Student: The target is a bacterial DUF523 domain-containing protein, with this sequence: MKNKLLISACLLGHPVRYDGGAKGLPDETLRDLRQRFGLIPVCPECAGGLPTPRAPAEIEPGRSASDVLRGQGSVITATGDDVTAEFLSGADKVLGIAQETGAGCALLKANSPSCGKLAVYDGHFAGKLVPGEGITAHRLRQAGIPVFSETELNLLP

The starting binder is a nanobody: QVQLVESGGGMVQPGGSLRLSCAASGFTFEYYQMSWVRRAPGKGPEWVSDIFQFEAFTWYADSVKGRFTISRDNAKNTLYLQMNSLKPEDTALYYCARHDYGDDGDYDHWGQGTQVTVSS

Co-folded model of the target and the binder:
Amino acid sequence: MKNKLLISACLLGHPVRYDGGAKGLPDETLRDLRQRFGLIPVCPECAGGLPTPRAPAEIEPGRSASDVLRGQGSVITATGDDVTAEFLSGADKVLGIAQETGAGCALLKANSPSCGKLAVYDGHFAGKLVPGEGITAHRLRQAGIPVFSETELNLLP
Amino acid sequence: QVQLVESGGGMVQPGGSLRLSCAASGFTFEYYQMSWVRRAPGKGPEWVSDIFQFEAFTWYADSVKGRFTISRDNAKNTLYLQMNSLKPEDTALYYCARHDYGDDGDYDHWGQGTQVTVSS
Repeated sequence: MKNKLLISACLLGHPVRYDGGAKGLPDETLRDLRQRFGLIPVCPECAGGLPTPRAPAEIEPGRSASDVLRGQGSVITATGDDVTAEFLSGADKVLGIAQETGAGCALLKANSPSCGKLAVYDGHFAGKLVPGEGITAHRLRQAGIPVFSETELNLLP
Repeated sequence: QVQLVESGGGMVQPGGSLRLSCAASGFTFEYYQMSWVRRAPGKGPEWVSDIFQFEAFTWYADSVKGRFTISRDNAKNTLYLQMNSLKPEDTALYYCARHDYGDDGDYDHWGQGTQVTVSS
């Protein structure tokens, strides 16, 4: 029985690939991951009830994932819709999956407002990254589950 | 304890339709990717379709694409397979299976299966 790894579904290519794109991790990388881990695909925004495709969302300017989780910040789409509840619900469900399945760590998509580990967009929808975590990434780390980005594959245990 | 119970099989003529159901209990159904797998007489298991946990992202074997539709109702803990345009080669025992996250491409729990027979 292999150790279990949560992985953003887009990195596997499957949910995004229904649109015909091949944007997952390279095949060799996926083979190596599958040799090392039992992969548990997750999509926090899907788990929170958001459609695919959907409007892009960013954490409001000047707020962190920690602020949002404490009820002191929002996640807003480019069209002005408040999707905070969906992001919080998705984070809780992804944590529930990790706890029920016994996942030891997570490999999450860089820069995402759900999954980003090192950076997120700054809330102005202008393509500008700032240091920070996505909502789900922060929630998992609070619960003691280590989070890695696809730029940190060599750090996986 | 995990239970998966299939129903809805039967005998049908070529070109006909059936809808299979799988009632799940003993686990948090919406946390698991689920599959339909079939076993034709004298053959090993053949993967038919997968469905993702919360949203209906779906995958199909080439032999069933465009004819079969997998779906789930997480509030009712039920997995479905709508089978249209049935062919004699679809004759098999159809199983509901839960993905084994500890071993990629394997299943840790199966139902007892429901028989589908397609014949003139």

Where does it sit?

Tutor: The site includes the target's strand around I40 and P41, a helix bearing K93, G96, I97, E100 and T101, and a loop at H14 and P15. Numbering is sequential along each chain, with no antibody scheme. The structures and binding outcomes are all computed, not measured.

Student: Would you keep the Q33I variant or drop it?

Tutor: Keep it; predicted binding improves. In CDR1, Q33 only grazes target P41, whereas isoleucine rests against it. A nonpolar side chain probably suits the proline ring better than an amide does. Q33I joins the parent sequence, the best design so far, on which each new variant is built and against which it is judged.

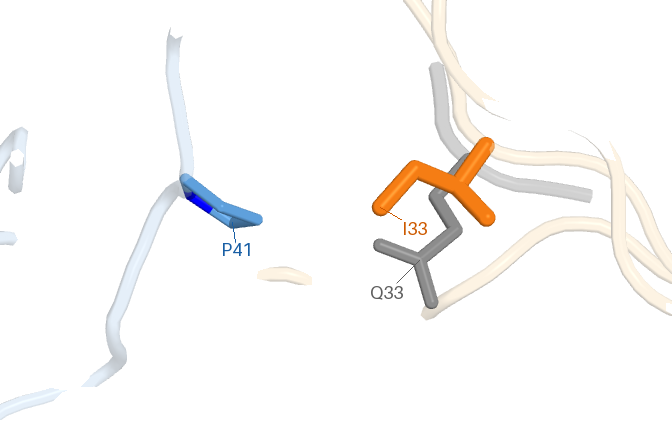
Q33I beside target P41, with the old side chain gray, the new one orange and the target blue. Here and below, any dashes link polar atoms that lie close in one sampled model; the text follows the consensus of the predictions, so the two can differ.

Student: Is Y101M an upgrade?

Tutor: No, a large predicted downgrade. In CDR3, Y101 lies against target I40 and T101, and methionine keeps only T101. The pose shifts: binder W59 reaches target P15, but binder T28 loses its backbone hydrogen bond to target E100. A broad ring may bridge strand and helix better than a flexible chain.

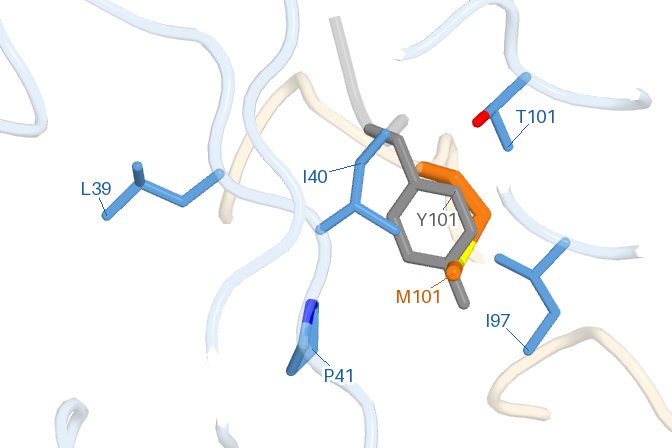
Y101M with target L39, I40, P41, I97 and T101.

Student: Is Y32T a weaker or stronger partner for the target?

Tutor: Weaker, the prediction says. Y32 in CDR1 hydrogen-bonds to target E100, while threonine, probably too short, makes no lasting contact. Neighboring contacts rearrange, and the losses include binder T28's backbone bond to that same glutamate.

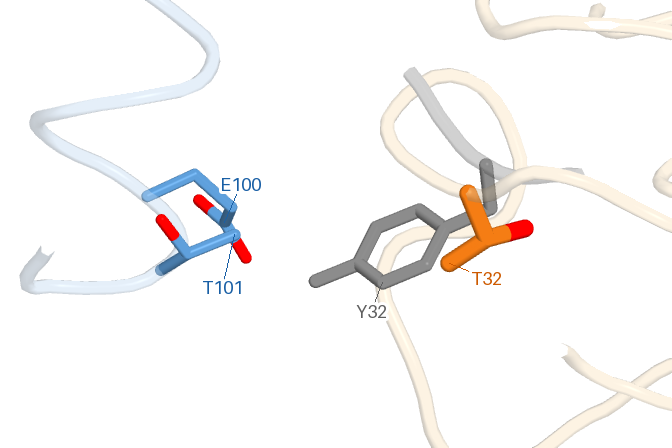
Y32T with target E100 and T101.

Student: Does F52R make this a better or a worse binder?

Tutor: A worse one, as modelled. F52 in CDR2 sits against target P41. Arginine keeps that contact and adds a hydrogen bond to target H14, which apparently does not make up for replacing a nonpolar ring with a charged chain.

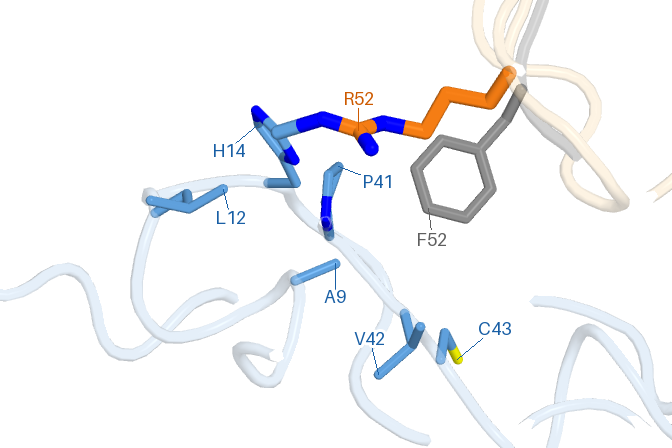
F52R with target residues including H14 and P41.

Student: Rank I33T against the parent sequence: which binds more strongly?

Tutor: The parent sequence is predicted to. Threonine gives up isoleucine's contact with target P41. Both polar residues seen here, glutamine and threonine, fare worse, suggesting that the position needs nonpolar bulk.

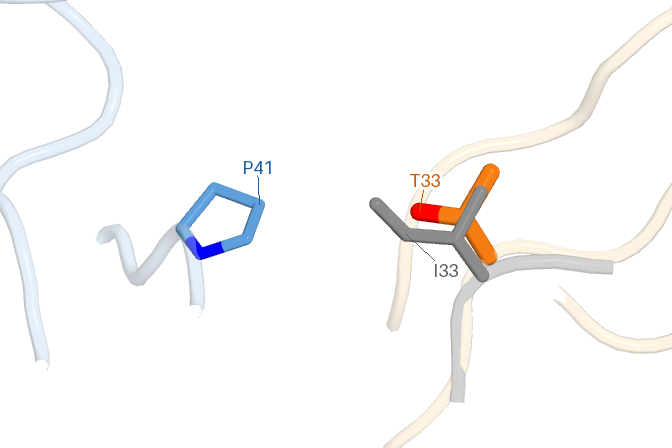
I33T beside target P41.

Student: If we make Y31W, do we lose affinity?

Tutor: Yes, predicted affinity falls sharply. Y31 in CDR1 lies on the target helix at G96, I97 and E100. Glycine leaves room for a ring to settle close, and tryptophan may be too large for that space. This is tentative, since the variant cannot be placed reliably on the target.

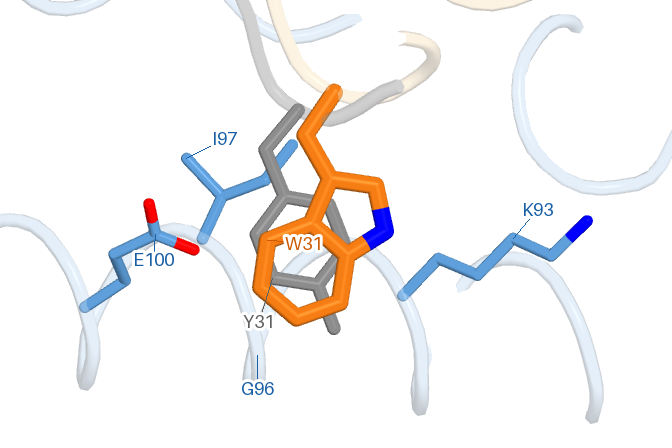
Y31W with target K93, G96, I97 and E100.

Student: Would you keep F27H or drop it?

Tutor: Drop it; computed binding suffers. F27 in CDR1 only brushes target E100, and histidine has no stable contact. Despite some new packing elsewhere, binder T28 loses its backbone bond to target E100, so the phenylalanine may help shape the loop.

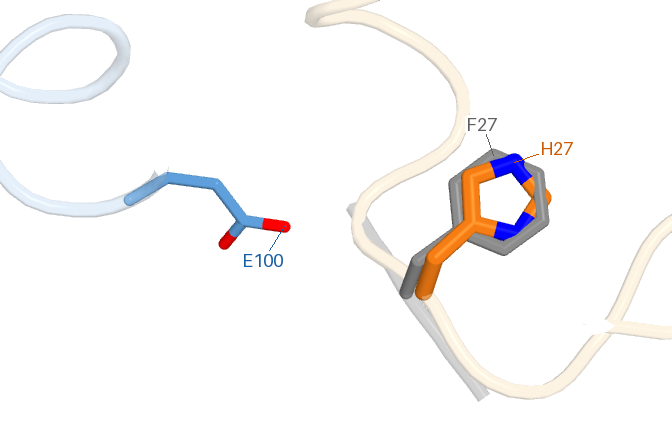
F27H near target E100.

Student: Is F52H an upgrade?

Tutor: No, a predicted downgrade. Histidine retains the contact with target P41 and also meets target H14. As with arginine, an extra contact brings no benefit, perhaps because the replacement is too polar for this patch.

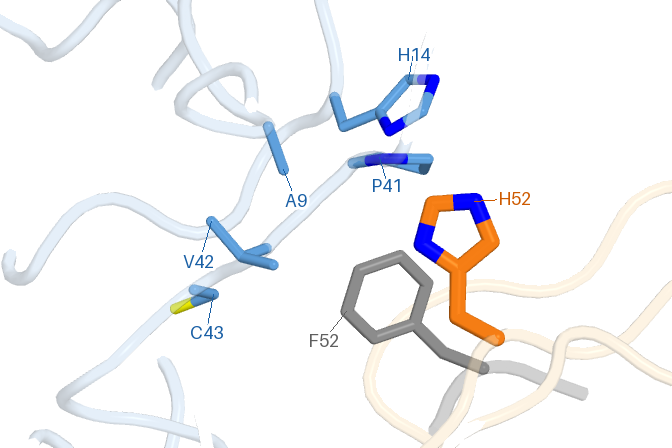
F52H with target A9, H14, P41, V42 and C43.

Student: Is H99D a weaker or stronger partner?

Tutor: Stronger, by prediction. Neither residue at this CDR3 position touches the target consistently, but the neighboring binder D100 gains a backbone hydrogen bond to target K4. The effect seems indirect, perhaps through loop shape or charge. The parent sequence now carries Q33I/H99D.

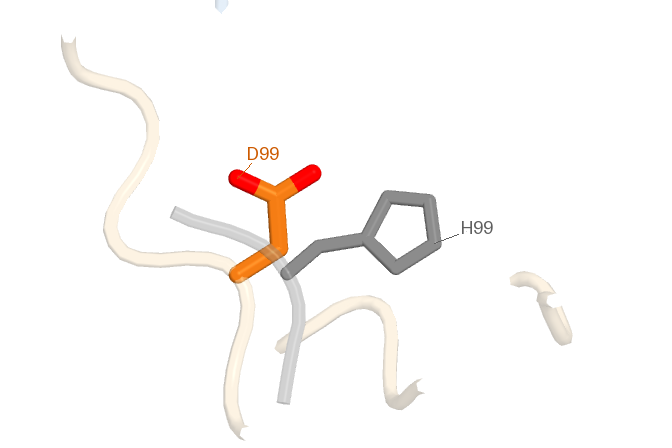
H99D, with no target residue close enough to be drawn.

Student: Could you assess whether F54N/Y101F gives a better or a worse binder?

Tutor: A far worse one, as modelled. In CDR2, F54 rests on target A47 and K93; asparagine trades these for a hydrogen bond to the backbone of target C46. At binder position 101, phenylalanine keeps target I40 and P41 and adds L39, but loses T101. Binder F52 also gains target C43. Either loss could matter, and with the swaps made together, neither can be singled out.

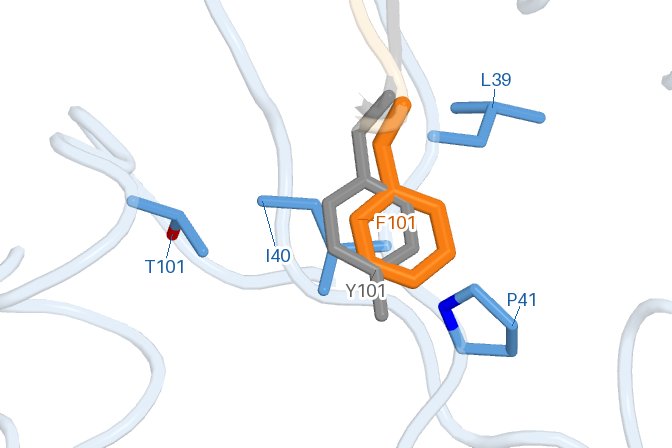
The Y101F swap with target L39, I40, P41 and T101.

Student: Which binds more strongly, T28Y or the parent sequence?

Tutor: The parent sequence, in the prediction. T28 in CDR1 hydrogen-bonds to target E100 through both backbone and side chain, while tyrosine merely leans on it. Binder E30's salt bridge to target K93 and binder D100's bond to target K4 also disappear. A hydroxyl close to the backbone probably fits this carboxylate better than one at the tip of a ring.

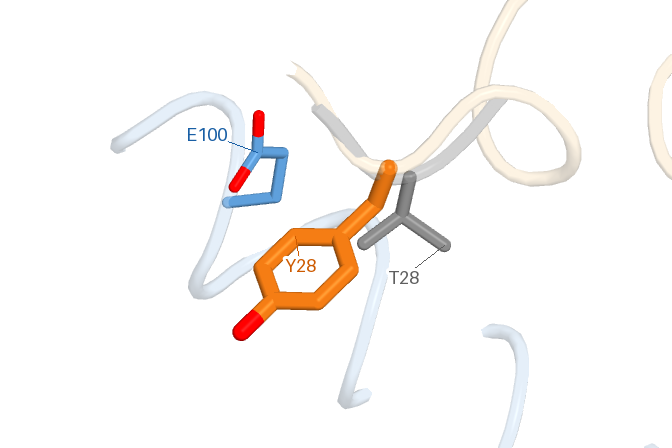
T28Y beside target E100.

Student: If we make Y31P, do we lose affinity?

Tutor: Yes, a steep fall is expected. No trustworthy pose emerges, so the new contacts are unknown. Proline probably cannot cover target G96, I97 and E100 as tyrosine does, and it may distort the loop. With a larger and a smaller residue both faring badly, the fit looks specific.

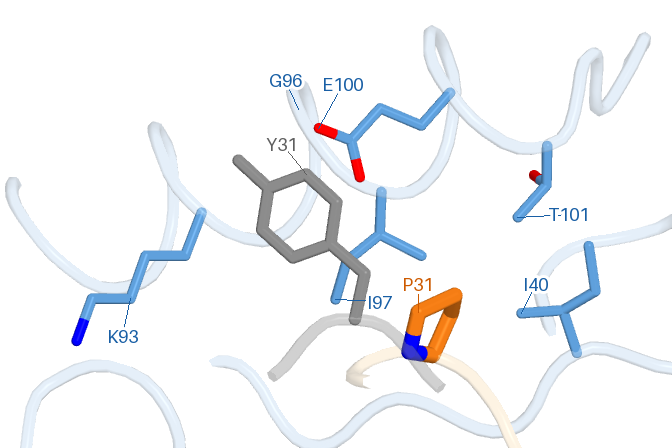
Y31P with target residues including G96, I97 and E100.

Student: On the current parent sequence, would you keep F27H or drop it?

Tutor: Drop it; predicted binding suffers here too. Both residues just skim target E100, but binder E30 loses its salt bridge to target K93, and binder Y32 comes off target T101. Again the losses fall on CDR1 neighbors, which suggests a supporting role for F27.

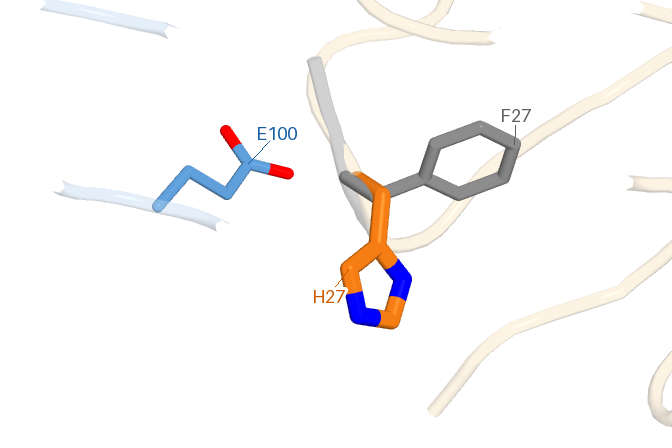
F27H beside target E100.

Student: Is Q53L an upgrade?

Tutor: No, a major downgrade in the model. Q53 in CDR2 hydrogen-bonds to the backbone of target P41. Leucine's side chain cannot, and it makes only glancing contact with target P41 and I97. The same proline thus seems to need a polar partner for its backbone and nonpolar ones for its ring.

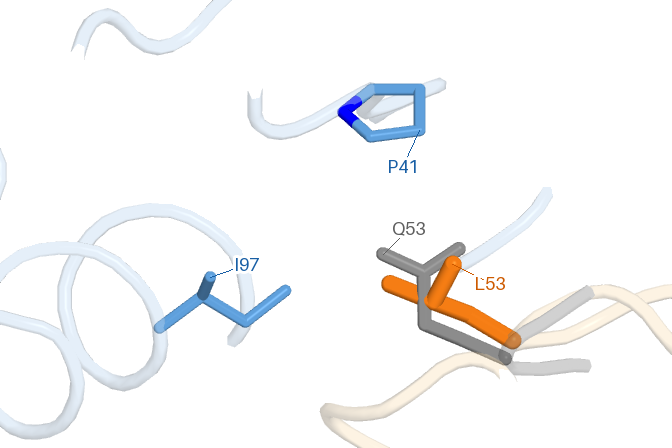
Q53L with target P41 and I97.

Student: Is E30Y a weaker or stronger partner?

Tutor: Much weaker, the prediction indicates. E30 in CDR1 forms a salt bridge with target K93; tyrosine touches the lysine but offers no opposite charge. Binder T28's backbone bond to target E100 and binder Y32's contact with target T101 also go. New CDR2 packing on target C43 and C46 apparently cannot compensate.

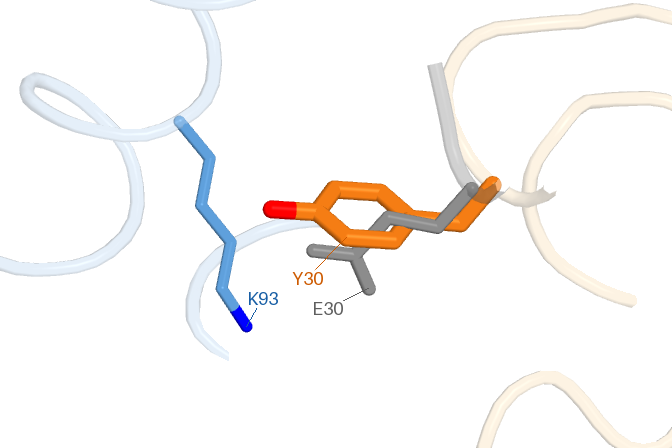
E30Y beside target K93.

Student: Does F52L turn this into a better or a worse binder?

Tutor: A worse one, as computed. F52 now touches target P41 and V42, and leucine keeps only P41. Binder Y101 also loses contact with that proline. Taken with arginine and histidine, this suggests that the position favors a side chain both nonpolar and aromatic.

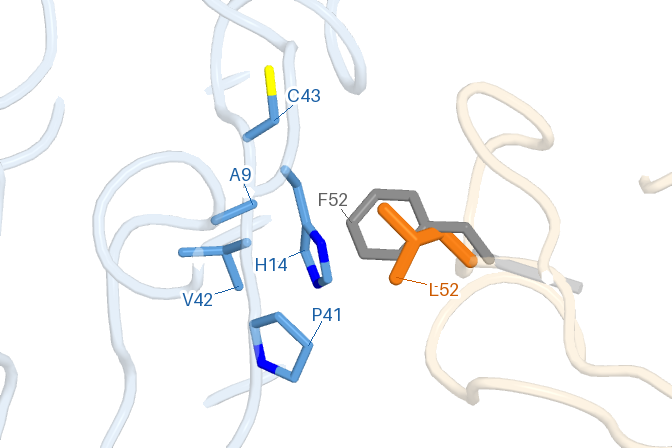
F52L with target A9, H14, P41, V42 and C43.

Student: Rank F54T/F57W against the parent sequence: which binds more strongly?

Tutor: The variant is predicted to be stronger, so both CDR2 swaps are kept. Threonine gives up F54's contacts with target A47 and K93 and scarcely reaches target C46. Tryptophan keeps F57's contacts with target P15 and V16 and extends to C46. Binder E30 also gains packing on target K93, and binder F52 on target C43. The larger ring may help, and the smaller neighbor may make room for it, but neither swap is seen alone.

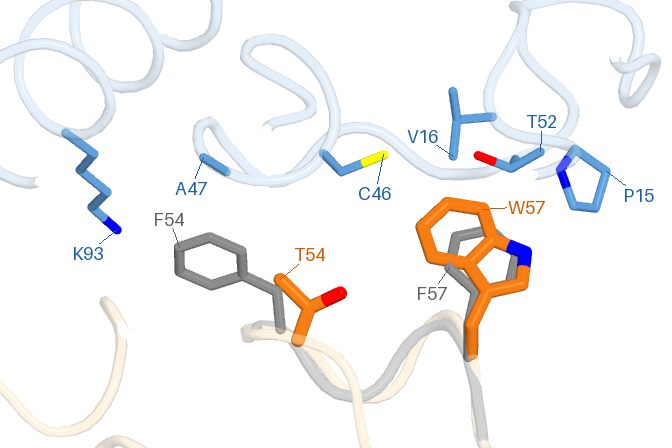
F54T/F57W with target P15, V16, C46, A47, T52 and K93.

Student: Which design is best overall?

Tutor: Q33I/F54T/F57W/H99D. Its predicted binding is far better than the starting design's, and its interface is modelled with confidence. Its sequence is: QVQLVESGGGMVQPGGSLRLSCAASGFTFEYYIMSWVRRAPGKGPEWVSDIFQTEAWTWYADSVKGRFTISRDNAKNTLYLQMNSLKPEDTALYYCARDDYGDDGDYDHWGQGTQVTVSS

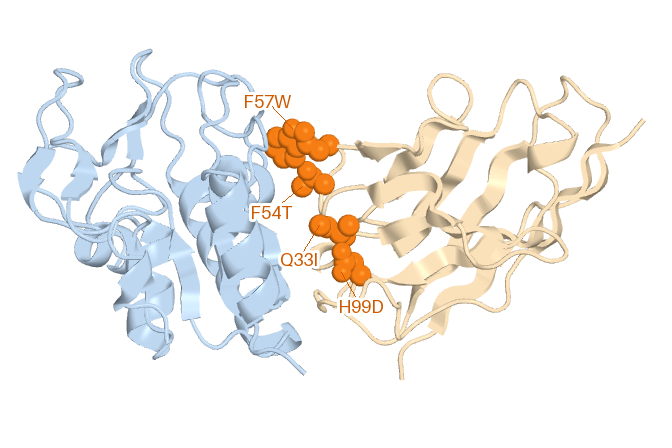
The whole final complex, with the target pale blue, the binder pale orange and side chains that differ from the start as orange spheres.

Student: So what does this target want from a binder?

Tutor: Along the target helix, the predictions favor a closely fitted CDR1. Binder Y31 lies over target G96 and I97, the hydroxyls of binder T28 and Y32 bond to target E100, and acidic binder E30 pairs with target K93. Binder F27 seems to support that arrangement.

Around target P41, they favor the binder's nonpolar I33, aromatic F52 and hydrogen-bonding Q53, with the ring of Y101 spanning strand and helix. Near target P15, V16 and C46, they favor a large W57 together with a small T54 on the binder. In CDR3 they prefer aspartate to histidine at 99, and in the final model binder D100 and D103 meet target K4 and K2, respectively.

They argue most strongly against tryptophan or proline at binder position 31, tyrosine at 30, leucine at 53, methionine at 101, and the F54N/Y101F pair. They also disfavor histidine at 27, a bulky ring at 28, a short side chain at 32, leucine at 52, and polar residues at 33 or 52, even when a swap adds a contact.